# Tuning a minibinder against a fungal CVNH domain

Target, a CVNH domain protein from Ceratobasidium sp. AG-Ba: MSFSRNSRNIHLEGDATLVAECERAGGRGFANSTLNLNTCLGNIDGSFKWGQTDYSLTALNVRLEGTVLKARLQRAESAAEFKESQVNLDDHIENHNGQLRYTP

Starting binder, a helical minibinder of 66 residues: QEQEEEEEELLQRFSPAERRIYRRYIRLRKELKREMRRSGQPDRELRRELQRAFKEFARVLAAAAA

Predicted complex (target, then binder):
């Protein structure tokens, strides 16, 4: 289940740390949780790729708008060429009992 | 071929100091790729150094676009 349905104060710290207050199971309040998106998102030729790593090493202007992560991602064939790209974190990030988790 | 021409044009616009920044970044990127192929677990210090080099190169790119 996508994390945004039961999480609040969703934001990015730095270029890769997803931060949110995530509702615990049973409606027992919210837990502060973080997830290092570099562990589950990469950059393949200027596009975000789930299951890869370290997208932020080649990303500029990284920001989170709602649940949509946006950045200029470096293309594979030219170090100076970048592509404006985005990915919706709800596609693979879940709230498991108050903790953010990448789900393949 | 078109990529080689584009890179050559970019380097022509760089000062000597900016070319050094670019070359360091490219060297570190290649080194990381080699370690990924060889071991699959690149050194944490190499990752940090590459990130610093990338940010420095990004500043050069921003200045060149101005």
């Amino acid at each position: 289940m996508s994390f945004s349905r039961n999480s609040r104060n969703i934001h990015l710290e730095g270029d890769a740390t997803l931060v949110a207050e995530c509702e615990r199971a049973g409606g027992r309040g919210f837990a502060n949780s973080t997830l290092n998106l570099n562990t589950c998102l990469g950059n393949i030729d200027g596009s975000f790729k789930w299951g890869q790593t370290d997208y932020s090493l080649t990303a500029l202007n990284v920001r989170l708008e709602g649940t949509v992560l946006k950045a200029r991602l470096q293309r594979a064939e030219s170090a100076a060429e970048f592509k404006e790209s985005q990915v919706n974190l709800d596609d693979h990030i879940e709230n498991h009992n108050g903790q953010l988790r990448y789900t393949p | 071929q078109e990529q080689e021409e584009e890179e050559e044009e970019l380097l022509q616009r760089f000062s000597p100091a900016e070319r050094r920044i670019y070359r360091r970044y490219i060297r570190l990127r290649k080194e990381l790729k080699r370690e990924m192929r060889r071991s699959g677990q690149p050194d944490r210090e190499l990752r940090r150094e590459l990130q610093r080099a990338f940010k420095e190169f990004a500043r050069v790119l921003a200045a060149a676009a101005a």

The target site consists mostly of loops. Leu57, Thr58, Ala59, Leu60 and Phe82 form a largely nonpolar patch, accompanied by the acidic Asp15 and Asp54, the strand residue Gln74, and a loop running from Ala76 through Ala80. The binder covers the patch with helix 3, reaches Gln74 with helix 2, and meets the loop with helix 1.

All structures and changes in binding described here are predicted, not measured. Each candidate is built on the best design so far, called the baseline, and every change is to the binder.

## 1. Gln51Asn

Gln51, on helix 3, rests against target Leu57. Shortening it to asparagine is predicted to loosen the binder's hold. No reliable bound arrangement emerges, so the cause is uncertain, but the shorter side chain may not reach the target.

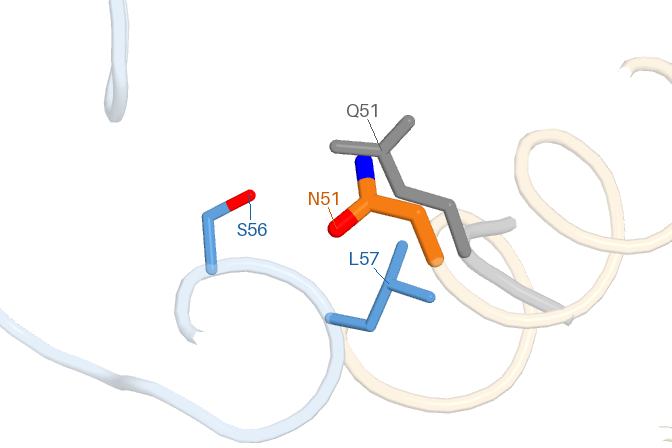
Gln51Asn, with the old side chain in gray, the new one in orange, and target Ser56 and Leu57 in blue. Dashes in these pictures mark polar contacts in a single prediction; the text follows the consensus of the predictions, so the two can differ.

## 2. Phe57Tyr

Phe57, on helix 3, lies against target Ala79. Adding a hydroxyl renders the binder about as sticky as before in the prediction, so the baseline stands.

Tyrosine keeps that contact and hydrogen-bonds to the backbone of target Ala79 and Ala80, while binder Leu10 meets Ala80. However, binder Lys55 loses its salt bridge to target Asp15, and binder Ala58 leaves target Leu60. The gains and losses plausibly cancel.

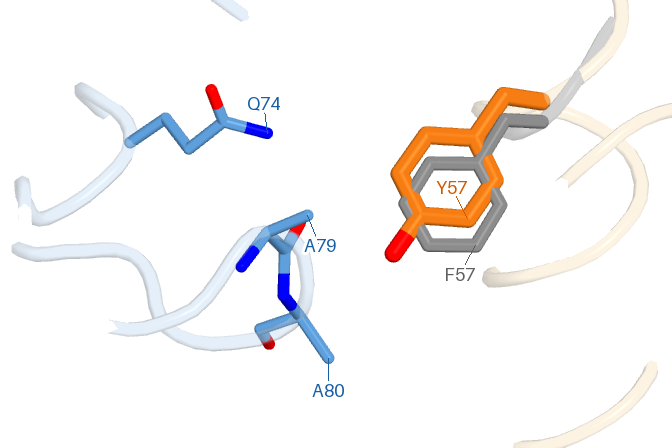
Phe57Tyr beside target Gln74, Ala79 and Ala80.

## 3. Ala58Met

Ala58, on helix 3, sets its methyl group against target Leu60. With methionine there, predicted binding is weakened relative to the baseline. The complex cannot be modelled with confidence, perhaps because a long side chain has no room where the helix approaches so closely.

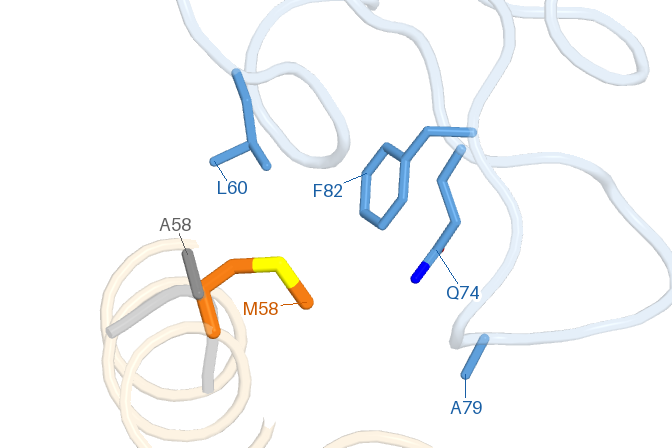
Ala58Met with target Leu60, Gln74, Ala79 and Phe82.

## 4. Gln3Asn

Gln3, on helix 1, touches target Glu77. In sum, Gln3Asn is computed to be neutral, and it is not kept. Asparagine makes the same contact, suggesting that the exact length of this amide matters little.

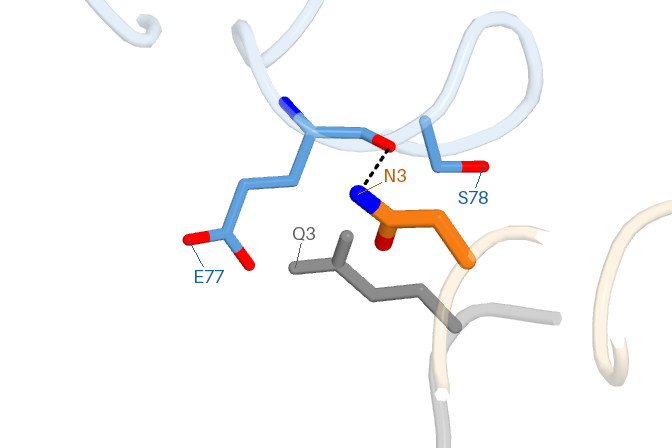
Gln3Asn near target Glu77 and Ser78.

## 5. Phe54Tyr

Phe54, on helix 3, nestles among target Leu57, Thr58, Ala59, Leu60 and Phe82. Tyrosine leaves the modelled hold looser than the baseline's, with no dependable placement of the binder. A likely explanation is that the hydroxyl crowds a snug pocket, or sheds its water without finding a hydrogen-bond partner.

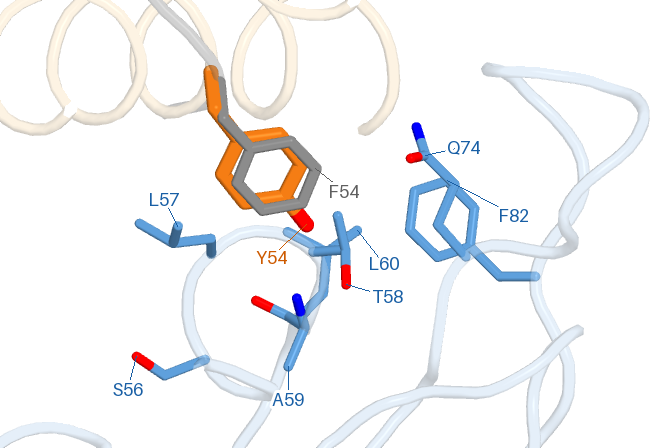
Phe54Tyr laid onto the earlier design's pose, among target residues including Leu57, Leu60 and Phe82.

## 6. Phe57Ile

Isoleucine replaces the helix 3 ring that covers target Ala79. This is predicted to make the binder less sticky, and its position on the target becomes uncertain. Since tyrosine is tolerated here, the loop seems to suit a flat aromatic ring better than a shorter, branched side chain.

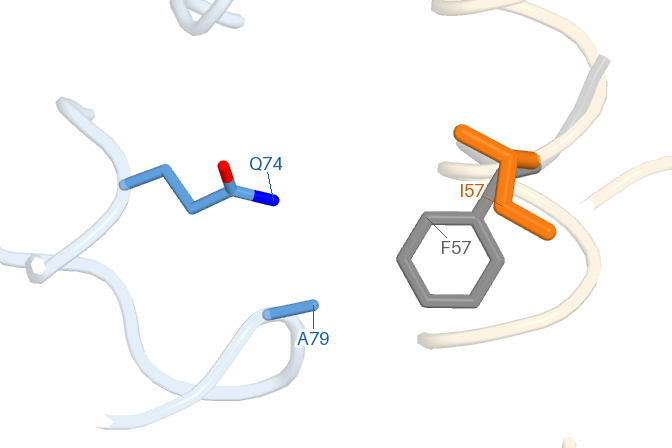
Phe57Ile beside target Gln74 and Ala79.

## 7. Gln3Pro, Arg47Lys and Phe54Val

In the baseline, Gln3 touches target Glu77, Arg47 on helix 3 forms a salt bridge with target Asp54, and Phe54 occupies the nonpolar patch. For the three changes together, the prediction is weaker binding.

There is no trustworthy complex to inspect. Losing the large ring is a reasonable suspect, but proline can also disturb a helix, and the effects cannot be separated.

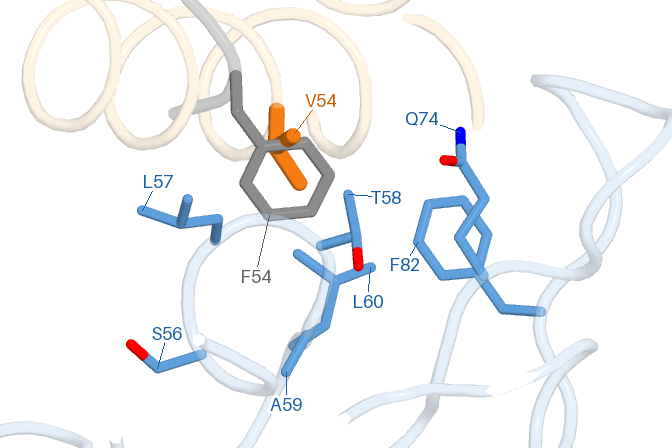
Phe54Val, one of the three changes, with target residues including Leu57, Leu60 and Phe82.

## 8. Gln51Arg

Gln51, which leans on target Leu57, becomes the longer, positively charged arginine. The computed verdict is an improvement, and this candidate becomes the baseline.

Arg51 retains the Leu57 contact, forms a salt bridge with target Asp15, and hydrogen-bonds to the backbone of target Ser56 and Ala59. Binder Lys55 gives up its own bridge to Asp15. The trade probably pays because arginine's guanidinium group can engage several partners at once, with a reach that asparagine lacks.

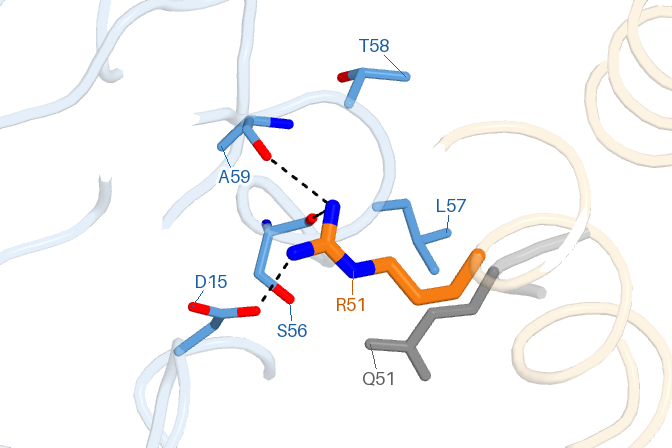
Gln51Arg with target Asp15, Ser56, Leu57 and Ala59.

## 9. Glu6Gly

Glu6, on helix 1, sits near the like-charged target Glu81 in the starting design but has no persistent contact in the baseline. Glycine leaves the predicted hold about as it was and is not adopted. It makes no lasting contact either, although binder Glu4 now touches target Glu77. Any repulsion relieved seems to matter little overall.

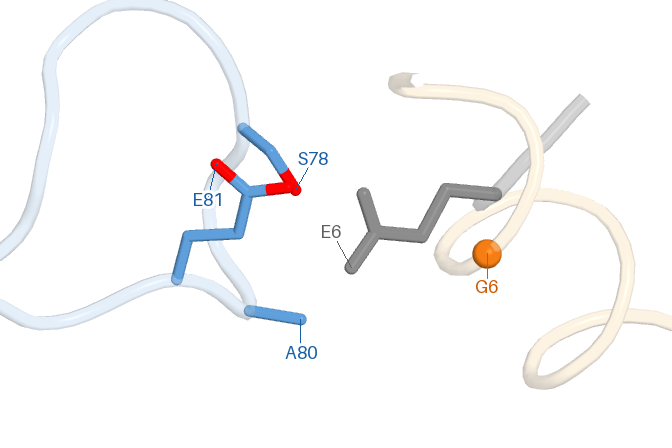
Glu6Gly near target Ser78, Ala80 and Glu81.

## 10. Glu4Ser

Glu4, also on helix 1, has no stable partner on the target in the baseline. Serine renders the binder stickier in the prediction, and the change joins Gln51Arg in a new baseline.

Ser4 hydrogen-bonds to target Ser78. Binder Glu7 also settles against target Ala79, and binder Phe54 against target Gln74. A small, uncharged polar residue may let helix 1 sit more comfortably beside this acidic loop.

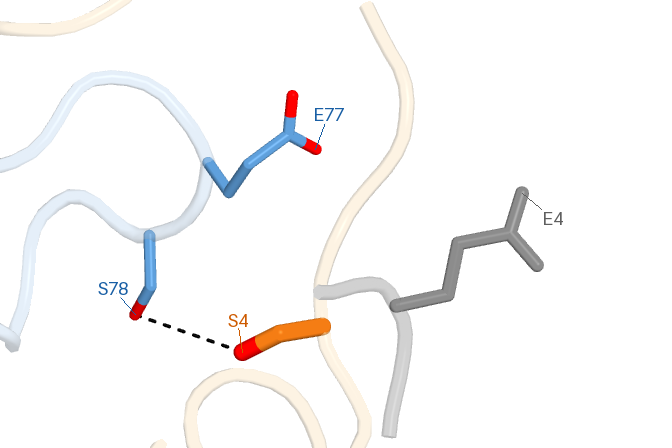
Glu4Ser beside target Glu77 and Ser78.

## 11. Phe54Leu

Binder Phe54 now contacts target Leu57 through Leu60, Gln74 and Phe82. With leucine, predicted binding is greatly weakened relative to the baseline.

Leucine reaches only Thr58 and Leu60, and the bond from binder Ser4 to target Ser78 disappears. Being hydrophobic is apparently insufficient, as the pocket seems to need the breadth of the ring.

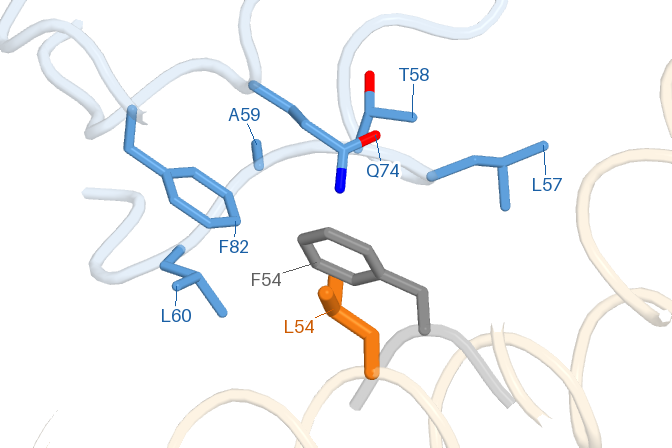
Phe54Leu among target Leu57 through Leu60, Gln74 and Phe82.

## 12. Ala58Gln

Glutamine replaces the small helix 3 residue facing target Leu60. The computed result is a large setback, with no convincing bound structure. Nonpolar methionine and polar glutamine both fare poorly here, which points to size as the shared problem.

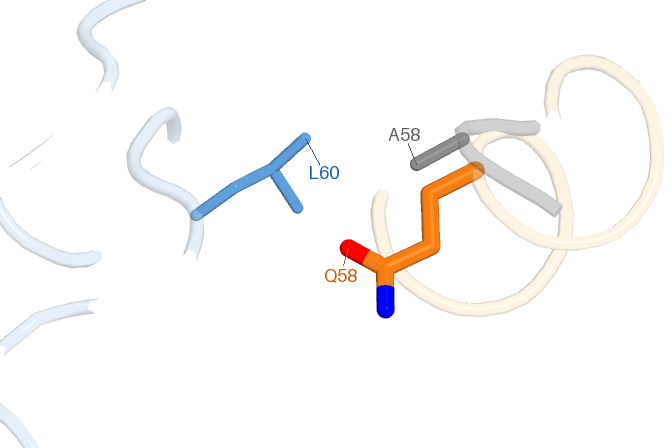
Ala58Gln beside target Leu60.

## 13. Met36Arg, Arg47Lys and Phe54Val

Met36, on helix 2, only grazes target Thr53. Binder Arg47 pairs with target Asp54 and lies along target Leu57, while binder Phe54 fills its pocket. Together, the changes leave the predicted hold far looser.

The binder shifts on the target. Arg36 and Lys47 both form salt bridges with target Asp54, and binder Arg29 bonds to the backbone of target Ala76. Yet Val54 merely brushes the patch, and binder Ser4 loses target Ser78. The new polar contacts probably cannot repay an underfilled pocket, though valine is not tested alone.

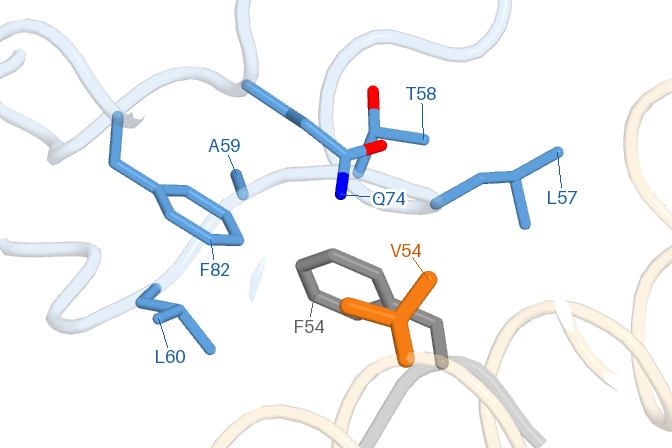
Phe54Val, one of the three changes, among target Leu57 through Leu60, Gln74 and Phe82.

## 14. Leu11Val, Ala17Arg and Arg47Lys

Leu11 on helix 1 and Ala17 on helix 2 make no sustained contact with the target, whereas Arg47 engages target Asp54 and Leu57. The combination is predicted to make the binder stickier, and all three changes enter the baseline.

Lys47 preserves arginine's salt bridge and packing, Val11 and Arg17 find no regular partner, and binder Leu61 regains contact with target Phe82. These contacts do not clearly explain the gain, and no single change can be credited. Lysine is evidently acceptable in this setting, which adds to the suspicion of Phe54Val in candidates 7 and 13.

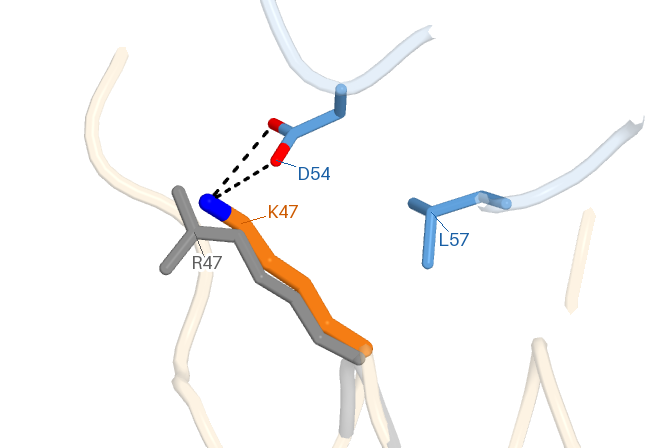
Arg47Lys, one of the three changes, with target Asp54 and Leu57.

## 15. Arg29Trp

Arg29, on helix 2, lightly skims target Gln74, Ala76 and Ala79. With tryptophan, the prediction is weaker binding, so arginine stays. The new ring does rest on target Thr58, and contacts alone do not account for the decline. A bulky, rigid group may suit this partly polar edge less well than a flexible, charged one.

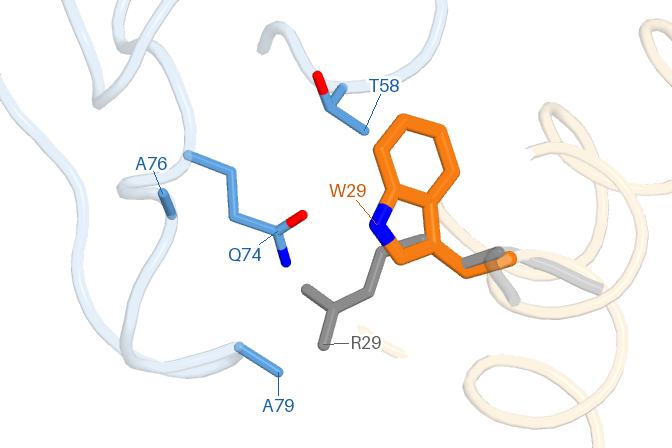
Arg29Trp with target Thr58, Gln74, Ala76 and Ala79.

## 16. Ala62Glu

Ala62, toward the end of helix 3, has no consistent contact with the target. Glutamate amounts to a neutral change in the prediction and is not carried forward. It likewise finds no partner, presumably because this position lies outside the interface.

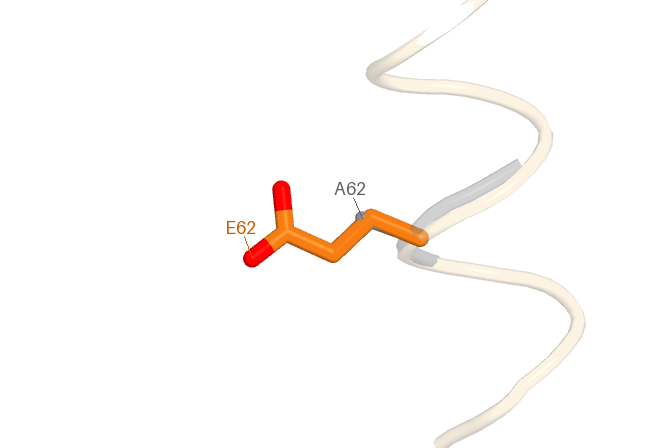
Ala62Glu, with no target residue close enough to be drawn.

## The resulting design

Candidate 14 is the best overall, carrying Glu4Ser, Leu11Val, Ala17Arg, Arg47Lys and Gln51Arg. It is predicted to bind far better than the starting design, and its interface is modelled with confidence.

Its sequence: QEQSEEEEELVQRFSPRERRIYRRYIRLRKELKREMRRSGQPDRELKRELRRAFKEFARVLAAAAA

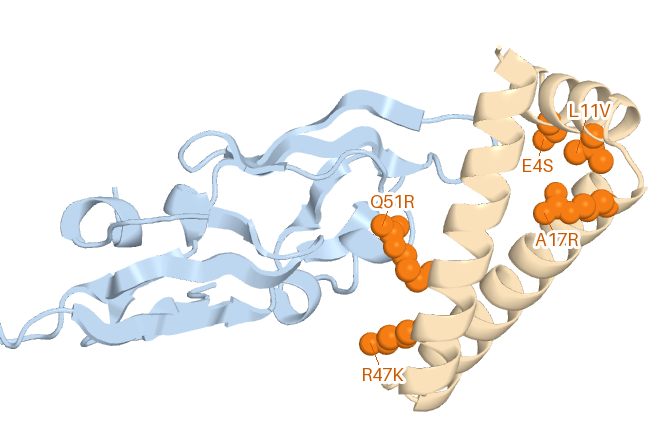
The whole final complex, with the target in pale blue, the binder in pale orange, and side chains that differ from the start as orange spheres.

## What this target wants from a binder

The predictions favor a closely fitted nonpolar face on helix 3. Binder position 54 prefers phenylalanine, which spans target Leu57 through Leu60, Gln74 and Phe82. Position 57 wants an aromatic ring over target Ala79, and position 58 should stay as small as alanine against target Leu60. Binder Leu61, never varied, extends this face to target Ala80 and Phe82.

Around that core, they favor positive side chains facing the target's aspartates: arginine at 51 for Asp15 and the nearby backbone, and lysine or arginine at 47 for Asp54. Serine is preferred to glutamate at position 4, although in the final model it is binder Glu7 that hydrogen-bonds to target Ser78 and the Ala79 backbone. Binder Tyr25, also unvaried, hydrogen-bonds to target Gln74.

The predictions argue against shrinking or hydroxylating the ring at 54, placing isoleucine at 57, enlarging 58, shortening 51, or putting tryptophan at 29. Extra polar contacts appear worthwhile only when the central packing stays intact.